# Designing a minibinder against an Rrf2 family regulator

The target is an Rrf2 family transcriptional regulator from an Acidimicrobiia bacterium.

Target sequence: MRLELTSRTDLALRALRSLHDAGTRVKRADLAAELDTTPDFLARVVAPLVRQKWVTSERGPSGGYATDVSVASVSVFDLVAAIEGVPDESRCVLRSGPCDANERCALHDAWTRARNALTAELQTTRIID

Starting binder sequence: GHDSQDQNDNYSLSFLIYFILFALFIYFAAEDAIKKGMSKKEAKKMLKKAAKNMVKDFVPDFDINKDELLKFFDSIIEEEISFIFSIFKSS

Predicted complex (target, then binder):
Amino acid sequence: MRLELTSRTDLALRALRSLHDAGTRVKRADLAAELDTTPDFLARVVAPLVRQKWVTSERGPSGGYATDVSVASVSVFDLVAAIEGVPDESRCVLRSGPCDANERCALHDAWTRARNALTAELQTTRIID
Amino acid sequence: GHDSQDQNDNYSLSFLIYFILFALFIYFAAEDAIKKGMSKKEAKKMLKKAAKNMVKDFVPDFDINKDELLKFFDSIIEEEISFIFSIFKSS
């Protein structure tokens, strides 16, 4: 739950935009070099994008990654959820474990309101435009 | 005022999301604290604890000095909580 998760979301966004701008299939090594990362780390980041069917992956000499047409409707929220997962809404922001239904932490409502406001903005912001 | 040391030519999307989330959190937490009759001192203390936990667990560790970021958040908490309490209590 550290730096790698944050870097993965940023790299995923840059990968999707680069593939979209290329308009063609790009080899893993070429895309990794363009994005200044390693092929192995890129592959880990792209795997959930393939699972979502936003990216197609082909093997062989003419293979590589390409975007699917569905990527045009992907929001920033969709991307973050695919890479980092949806946060557990029952978790207390103070890291004392789940909020007790009878003893909600003092910051629960503020945290929920902040997350909902940000989520609403991210759901209306597309990654490709 | 003093010059800001702004060397953030390479912002990541995730960093901006966490920064905006924290700013919204402070604002709503101050609003809730006032509605519950919490003192300004209690609100600042609780938010500084929350900021420490968020920076240690959620903020990327690459080119960011976490101690400097915590000092920045502490300063924002001090100024914004005092400002919000002044506005809401005066009306």

All structures and changes in binding described here are predictions, not measurements.

## Trial 1

The binder receives leucine in place of Phe25, serine in place of Lys56 and serine in place of Phe58. Phe25, in the first helix, packs against target Leu107, Ala110 and Trp111; the other two, in the second helix, make no lasting contact.

Predicted affinity is essentially unchanged, and the starting sequence remains the working design. The binder shifts, and Leu25 keeps target Ala110 and Trp111 but loses Leu107. A smaller hydrophobic side chain seems adequate here.

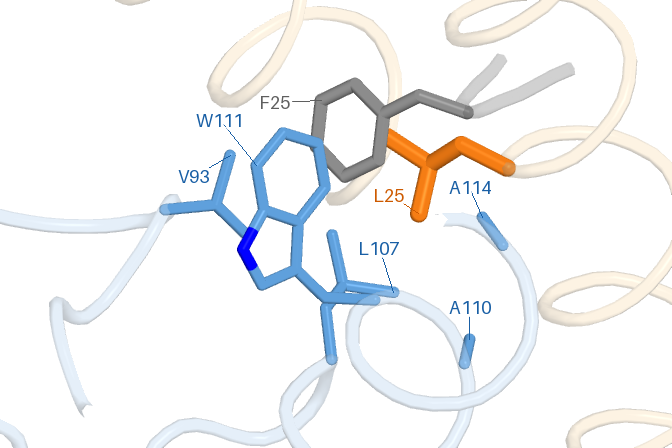
Leucine in place of Phe25 near target Leu107, Ala110 and Trp111, with the old side chain gray, the new one orange and target residues blue. In every panel, a dashed line is a polar contact in that particular model; the text counts only contacts that most of the models share.

## Trial 2

This trial puts glutamine in place of Leu24 and serine in place of Phe58. Leu24 rests on target Ala114 and Leu118, while Phe58 has no steady partner.

The pair is disfavored by the calculation and dropped. No reliable binding arrangement emerges. Since Ser58 appeared without net harm in trial 1, suspicion falls on Gln24, whose polar amide is poorly suited to a hydrophobic patch.

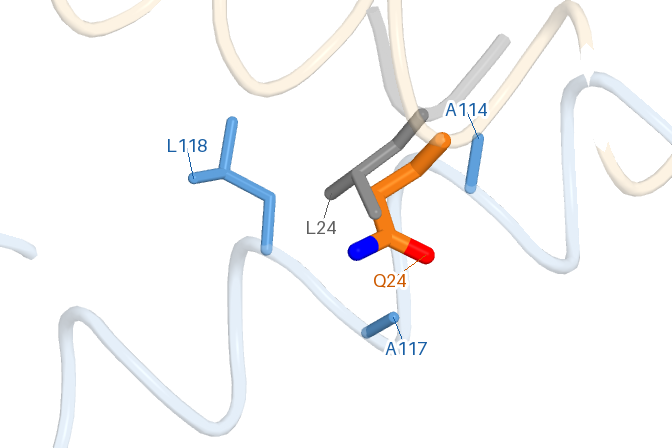
Glutamine in place of Leu24, with target Ala114, Ala117 and Leu118.

## Trial 3

The single mutation is valine in place of Ile20, a first-helix residue that only grazes target Leu118.

The prediction hardly moves, and Ile20 stays. Valine grazes the same leucine, so trimming a carbon from a marginal contact probably costs little.

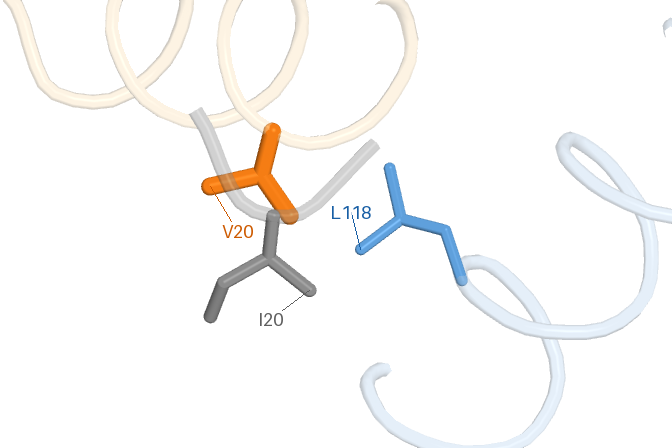
Valine in place of Ile20, with target Leu118.

## Trial 4

The binder takes arginine in place of loop residue Ser12 and tryptophan in place of second-helix Asp57. The old residues just brush target Asp10 and Arg2, respectively.

The calculation finds no clear difference, and neither mutation is kept. The binder repositions, with Arg12 finding no steady partner and Trp57 lying against target Arg91, Val93, Arg95 and Ser96. Added packing need not bring a predicted gain.

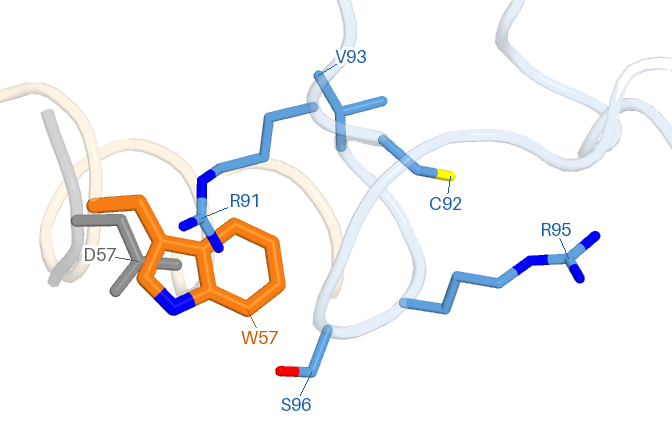
Tryptophan in place of Asp57 near target Arg91, Val93, Arg95 and Ser96, with the old binder overlaid on the new pose.

## Trial 5

Here the mutations are alanine in place of Leu21, alanine in place of Phe25 and tryptophan in place of Phe62. Leu21 packs against target Trp111, Ala114, Arg115 and Leu118, and Phe25 against Leu107, Ala110 and Trp111. Phe62, in a loop, makes no lasting contact.

The variant comes out behind in the prediction and is discarded. It cannot be placed on the target with confidence. Two alanines probably strip too much hydrophobic surface from the helix, although no mutation is tested alone.

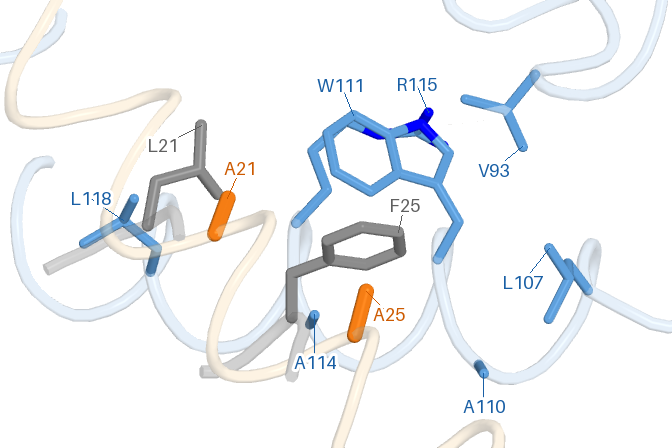
Alanines in place of Leu21 and Phe25, with target Leu107, Trp111, Ala114 and Leu118.

## Trial 6

This trial combines lysine in place of Leu21, phenylalanine in place of Leu24 and isoleucine in place of Phe58. The two leucines share target Ala114 and Leu118, and Leu21 also reaches Trp111 and Arg115. Phe58 has no steady partner.

The combination is predicted to impair binding and is set aside. Again the binder's placement is uncertain. A plausible cause is Lys21, which would bring a positive charge into a hydrophobic site beside target Arg115.

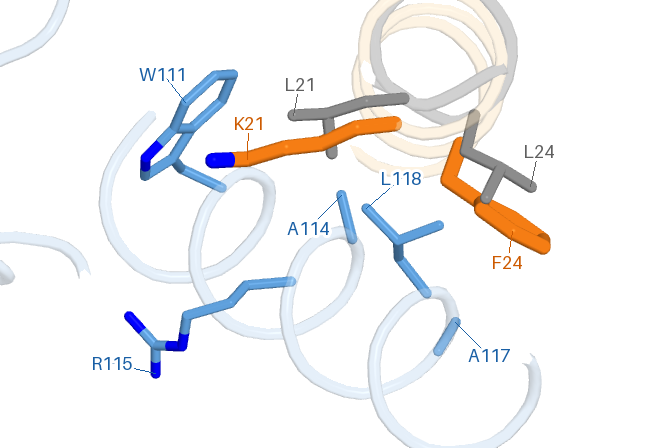
Lysine in place of Leu21 and phenylalanine in place of Leu24, with target Trp111, Ala114, Arg115 and Leu118.

## Trial 7

The mutation is arginine in place of Ile20, which lies at the fringe of target Leu118.

Predicted affinity is higher, and this becomes the working design. Arg20 packs against target Leu118 and forms a salt bridge with Glu121, while binder Phe58 gains contact with target Val93. Arginine probably suits this edge because its long stem covers the leucine and its charged tip reaches an acid, which neither isoleucine nor valine can pair with.

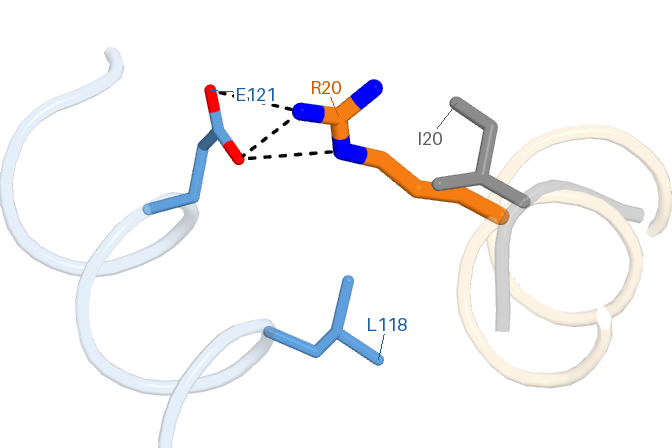
Arginine in place of Ile20, with target Leu118 and Glu121.

## Trial 8

The binder receives glycine in place of Asp57, which now lightly touches target Ser96.

The result is level in the prediction, so Asp57 stays. The backbone of Gly57 hydrogen-bonds to target Arg91, but binder Phe58 loses target Val93. The aspartate side chain appears to contribute little.

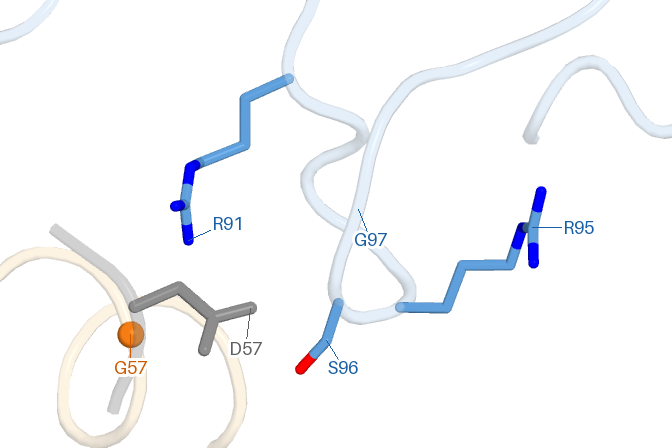
Glycine in place of Asp57, with target Arg91, Arg95 and Ser96.

## Trial 9

This trial brings tyrosine in place of Ser4, leucine in place of Phe25 and glutamine in place of Phe62. Of the old residues, only Phe25 holds steady contacts, with target Leu107, Ala110 and Trp111.

The set is favored by the calculation, and all three are carried forward. Leu25 keeps target Ala110 and Trp111, while Tyr4 and Gln62 have no lasting partners. In the second helix, binder Met46 and Lys49 now meet target Leu94, and binder Leu47 meets target Leu107. The smaller leucine may let that helix settle closer, but it brought no net benefit in trial 1, so the credit remains with the group.

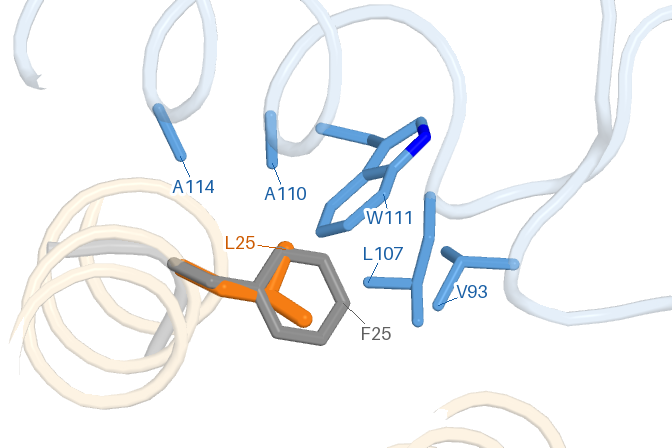
Leucine in place of Phe25, with target Val93, Leu107, Ala110 and Trp111.

## Trial 10

The single mutation is isoleucine in place of Phe28, whose ring extends from the first helix over target Ala110, Arg113, Ala114 and Ala117.

The result is a predicted loss, and Phe28 stays. Isoleucine keeps the other contacts but misses target Ala117. The small alanines probably leave a shallow surface that a broad ring covers better than a short, branched side chain.

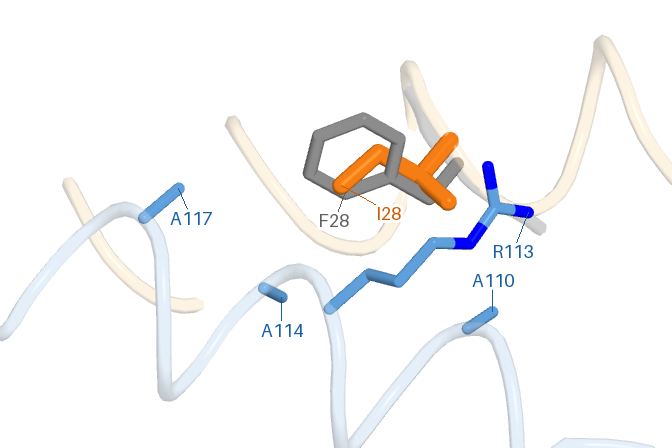
Isoleucine in place of Phe28, with target Ala110, Arg113, Ala114 and Ala117.

## Trial 11

The binder takes glycine in place of Ser14 and glutamate in place of Lys56. Ser14, early in the first helix, packs against target Leu5 and hydrogen-bonds to Asp10 through both backbone and side chain. Lys56 skims target Ser96.

Predicted binding is about the same, and neither mutation is adopted. Neither new residue holds a contact, and binder Tyr18 loses its hydrogen bonds to the target backbone. The contacts do not explain why this costs so little.

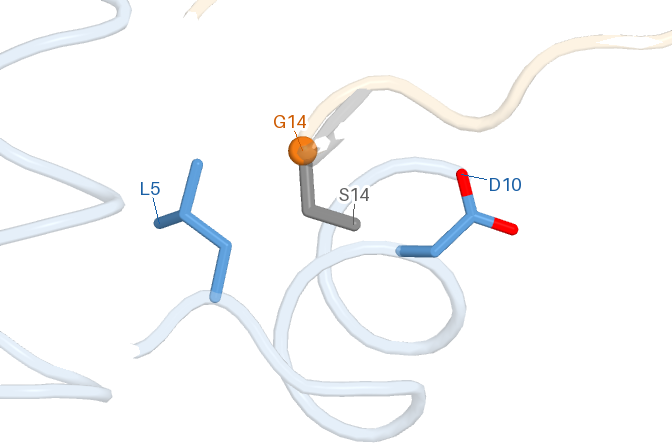
Glycine in place of Ser14, with target Leu5 and Asp10.

## Trial 12

The mutation is histidine in place of Asp61, a loop residue with no steady target contact.

It comes out ahead in the prediction and joins the working design. His61 only brushes target Ser7. Binder Leu21 gains target Leu3 and binder Met46 gains target Ala106, while binder Asp63 loses target Ser7. The benefit may be indirect, through loop shape or removal of a negative charge; the contacts give no clear reason.

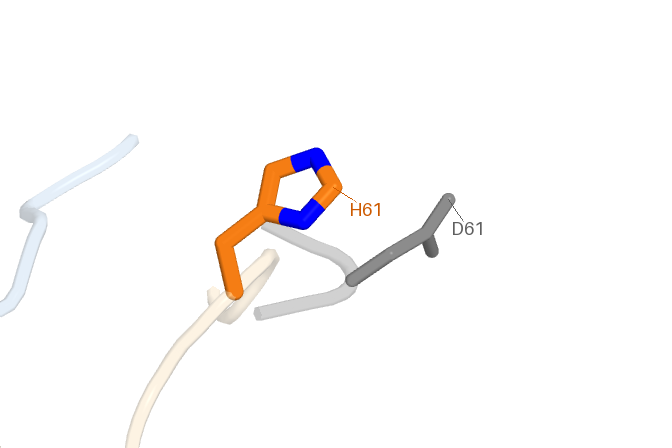
Histidine in place of Asp61, with no target residue near enough to draw.

## Trial 13

This trial puts lysine in place of Ser12, valine in place of Ile17 and phenylalanine in place of Tyr18. Ser12 grazes target Asp10. In the first helix, Ile17 packs against target Leu5 and Leu122, while Tyr18 rests on target Leu3 and Leu5 and hydrogen-bonds to their backbone.

Predicted affinity is lower, and the variant is dropped. Val17 keeps only target Leu122, Lys12 and Phe18 hold no contacts, and binder Ser14 lets go of target Asp10. Shortening one side chain and removing a hydroxyl may together loosen the hold on the target's N-terminal segment, though trial 11 tolerated losing the tyrosine's bonds.

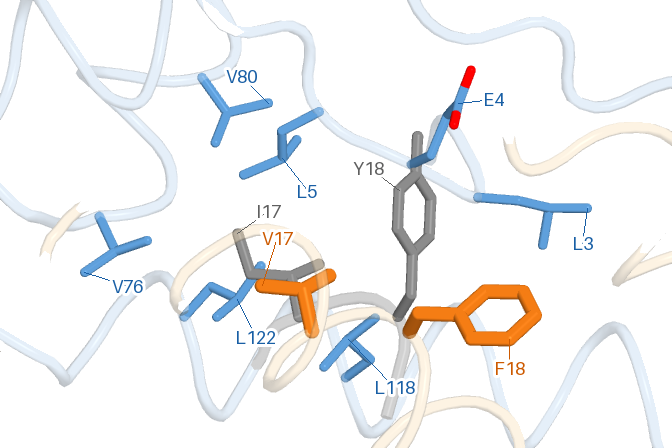
Valine in place of Ile17 and phenylalanine in place of Tyr18, with target Leu3, Leu5 and Leu122.

## Trial 14

The mutations are glutamate in place of Asp57 and asparagine in place of Gln62. Asp57 makes glancing contact with target Glu4, Arg91 and Ser96, and Gln62 has no steady partner.

The pair is predicted to improve binding, and both are kept. Glu57 hydrogen-bonds to target Ser96 and, through its own backbone, to target Arg91. Asn62 bonds to the backbone of target Leu5 and packs against Thr6. One side chain lengthens and the other shortens, apparently fitting each polar group to a target loop, but their shares cannot be separated.

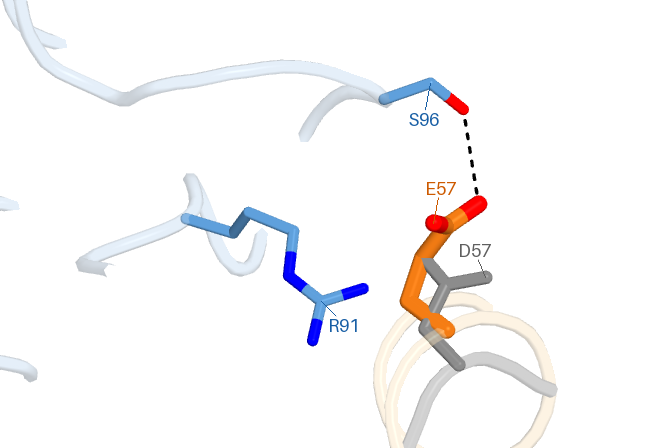
Glutamate in place of Asp57, with target Arg91 and Ser96.

## Trial 15

The binder receives aspartate in place of Glu57, threonine in place of Val59 and glutamine in place of Asn62. Glu57 bonds to target Arg91 and Ser96, Asn62 engages target Leu5 and Thr6, and loop residue Val59 has no lasting contact.

The calculation strongly disfavors the set, which is discarded. The binder shifts: Asp57 only skims target Arg91, Thr59 brushes target Leu3, and Gln62 makes no steady contact. Undoing both mutations of trial 14 probably explains part of the loss, and the polar threonine may also disturb the binder's loop.

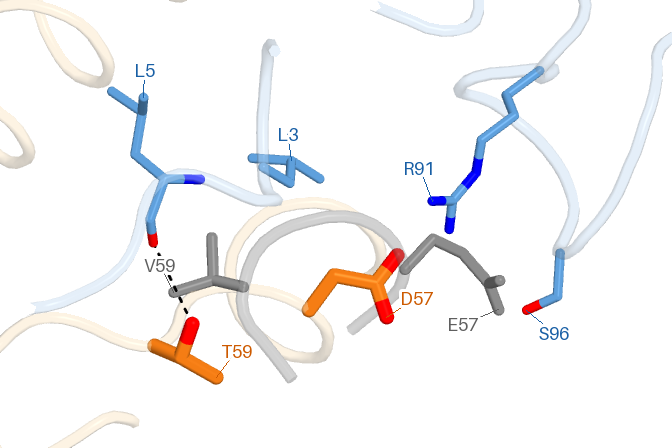
Aspartate in place of Glu57 and threonine in place of Val59, with target Leu3, Leu5, Arg91 and Ser96.

## Trial 16

This trial combines phenylalanine in place of Leu24, methionine in place of Leu47 and glutamine in place of Asn62. Leu24 covers target Ala114, Ala117 and Leu118, Leu47 meets target Leu107, and Asn62 engages target Leu5 and Thr6.

There is no appreciable predicted change, and the working design stands. Phe24 keeps the old contacts and adds target Glu121, Met47 retains target Leu107, and Gln62 loses its partners. Position 24 thus seems to accept a ring, which points toward Lys21 in trial 6. Asn62 is either dispensable or its loss is offset here.

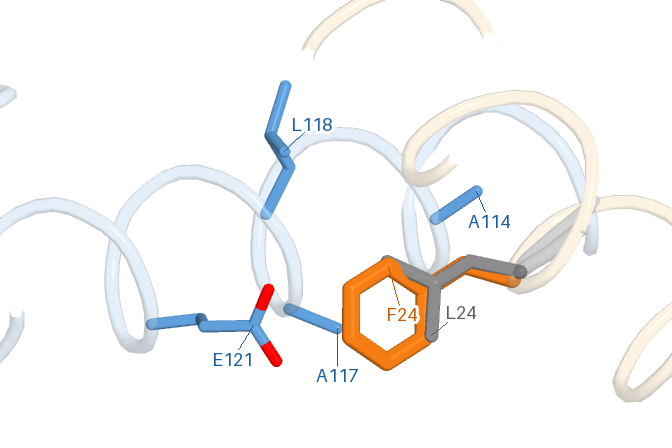
Phenylalanine in place of Leu24, with target Ala114, Ala117, Leu118 and Glu121.

## Trial 17

The single mutation is asparagine in place of Asp63, a loop residue in faint contact with target Ser7.

Predicted affinity holds steady, and Asp63 stays. Asn63 hydrogen-bonds to the backbone of target Leu5 and Ser7, as an amide can and a carboxylate often cannot. However, binder Leu47 loses target Leu107 and binder Asn53 loses its bond to target Cys92, perhaps cancelling the benefit.

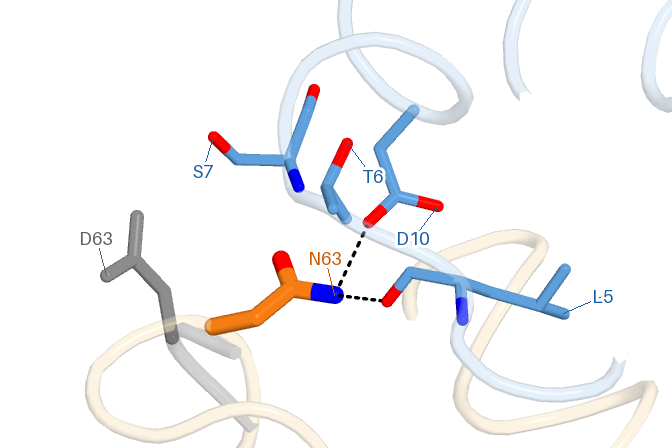
Asparagine in place of Asp63, with target Leu5, Thr6 and Ser7.

## Trial 18

The binder takes aspartate in place of Ser14, alanine in place of Leu47 and glutamine in place of Ala50. Ser14 touches target Leu5 and bonds to Asp10. In the second helix, Leu47 packs against target Leu107 and Ala50 against target Val93.

The outcome is a large predicted loss, and none is kept. The binder moves, leaving Asp14 against target Thr6, Ala47 without a partner and Gln50 against target Leu107. Binder Met46 loses target Leu94 and Leu107. Since glycine was tolerated at position 14, repulsion from target Asp10 is a likelier cause than lost hydrogen bonds, and disrupted second-helix packing may matter as much.

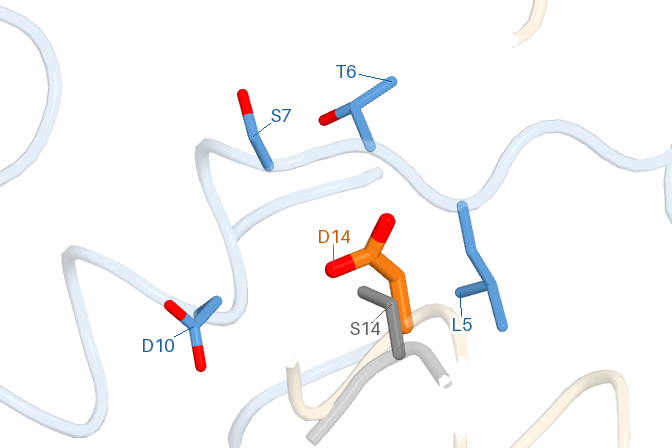
Aspartate in place of Ser14, with target Leu5, Thr6 and Asp10.

## What the target wants from a binder

The best design is the one from trial 14, which comes out far ahead of the start in the prediction and has a confidently modelled interface. It carries the mutations to Tyr4, Arg20, Leu25, Glu57, His61 and Asn62.

Final binder sequence: GHDYQDQNDNYSLSFLIYFRLFALLIYFAAEDAIKKGMSKKEAKKMLKKAAKNMVKEFVPHNDINKDELLKFFDSIIEEEISFIFSIFKSS

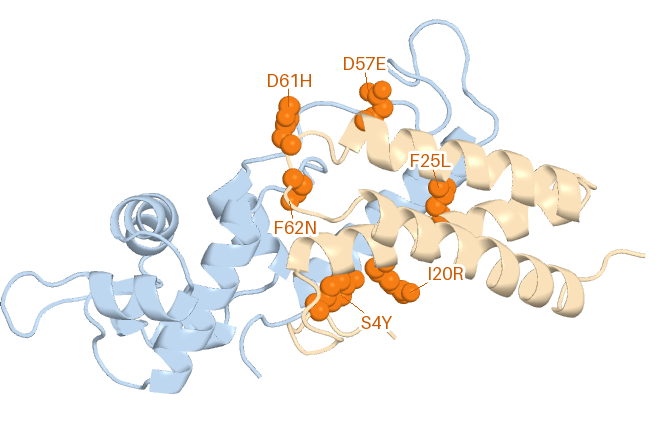
The final complex, with the target pale blue, the binder pale orange and side chains that differ from the start as orange spheres.

The predictions favor a hydrophobic face on the binder's first helix, where Ile17, Leu21, Leu24, Leu25 and Phe28 cover the target helix from Ala110 to Leu122. Positions 24 and 25 accept leucine or phenylalanine, while position 28 prefers the ring to isoleucine. Complementary charges border this face: binder Arg20 pairs with target Glu121, and binder Glu31 and Asp32 with target Arg113. In the final model, binder Tyr4 also bonds to target Glu121.

On the second helix, the favored design sets hydrophobic Met46, Leu47 and small Ala50 against target Val93, Leu94 and Leu107. Polar binder residues meet the target's loops, Asn53 and Glu57 along Arg91 to Ser96, and Tyr18 and Asn62 at Leu3 to Thr6. Histidine is favored over aspartate at binder position 61, for unclear reasons.

The calculations argue against polar, charged or very small residues in the central hydrophobic face, an acid facing target Asp10, and disturbed packing at binder positions 47 and 50, although these warnings come from combined mutations. Extra contacts in one place are not enough by themselves to raise predicted affinity.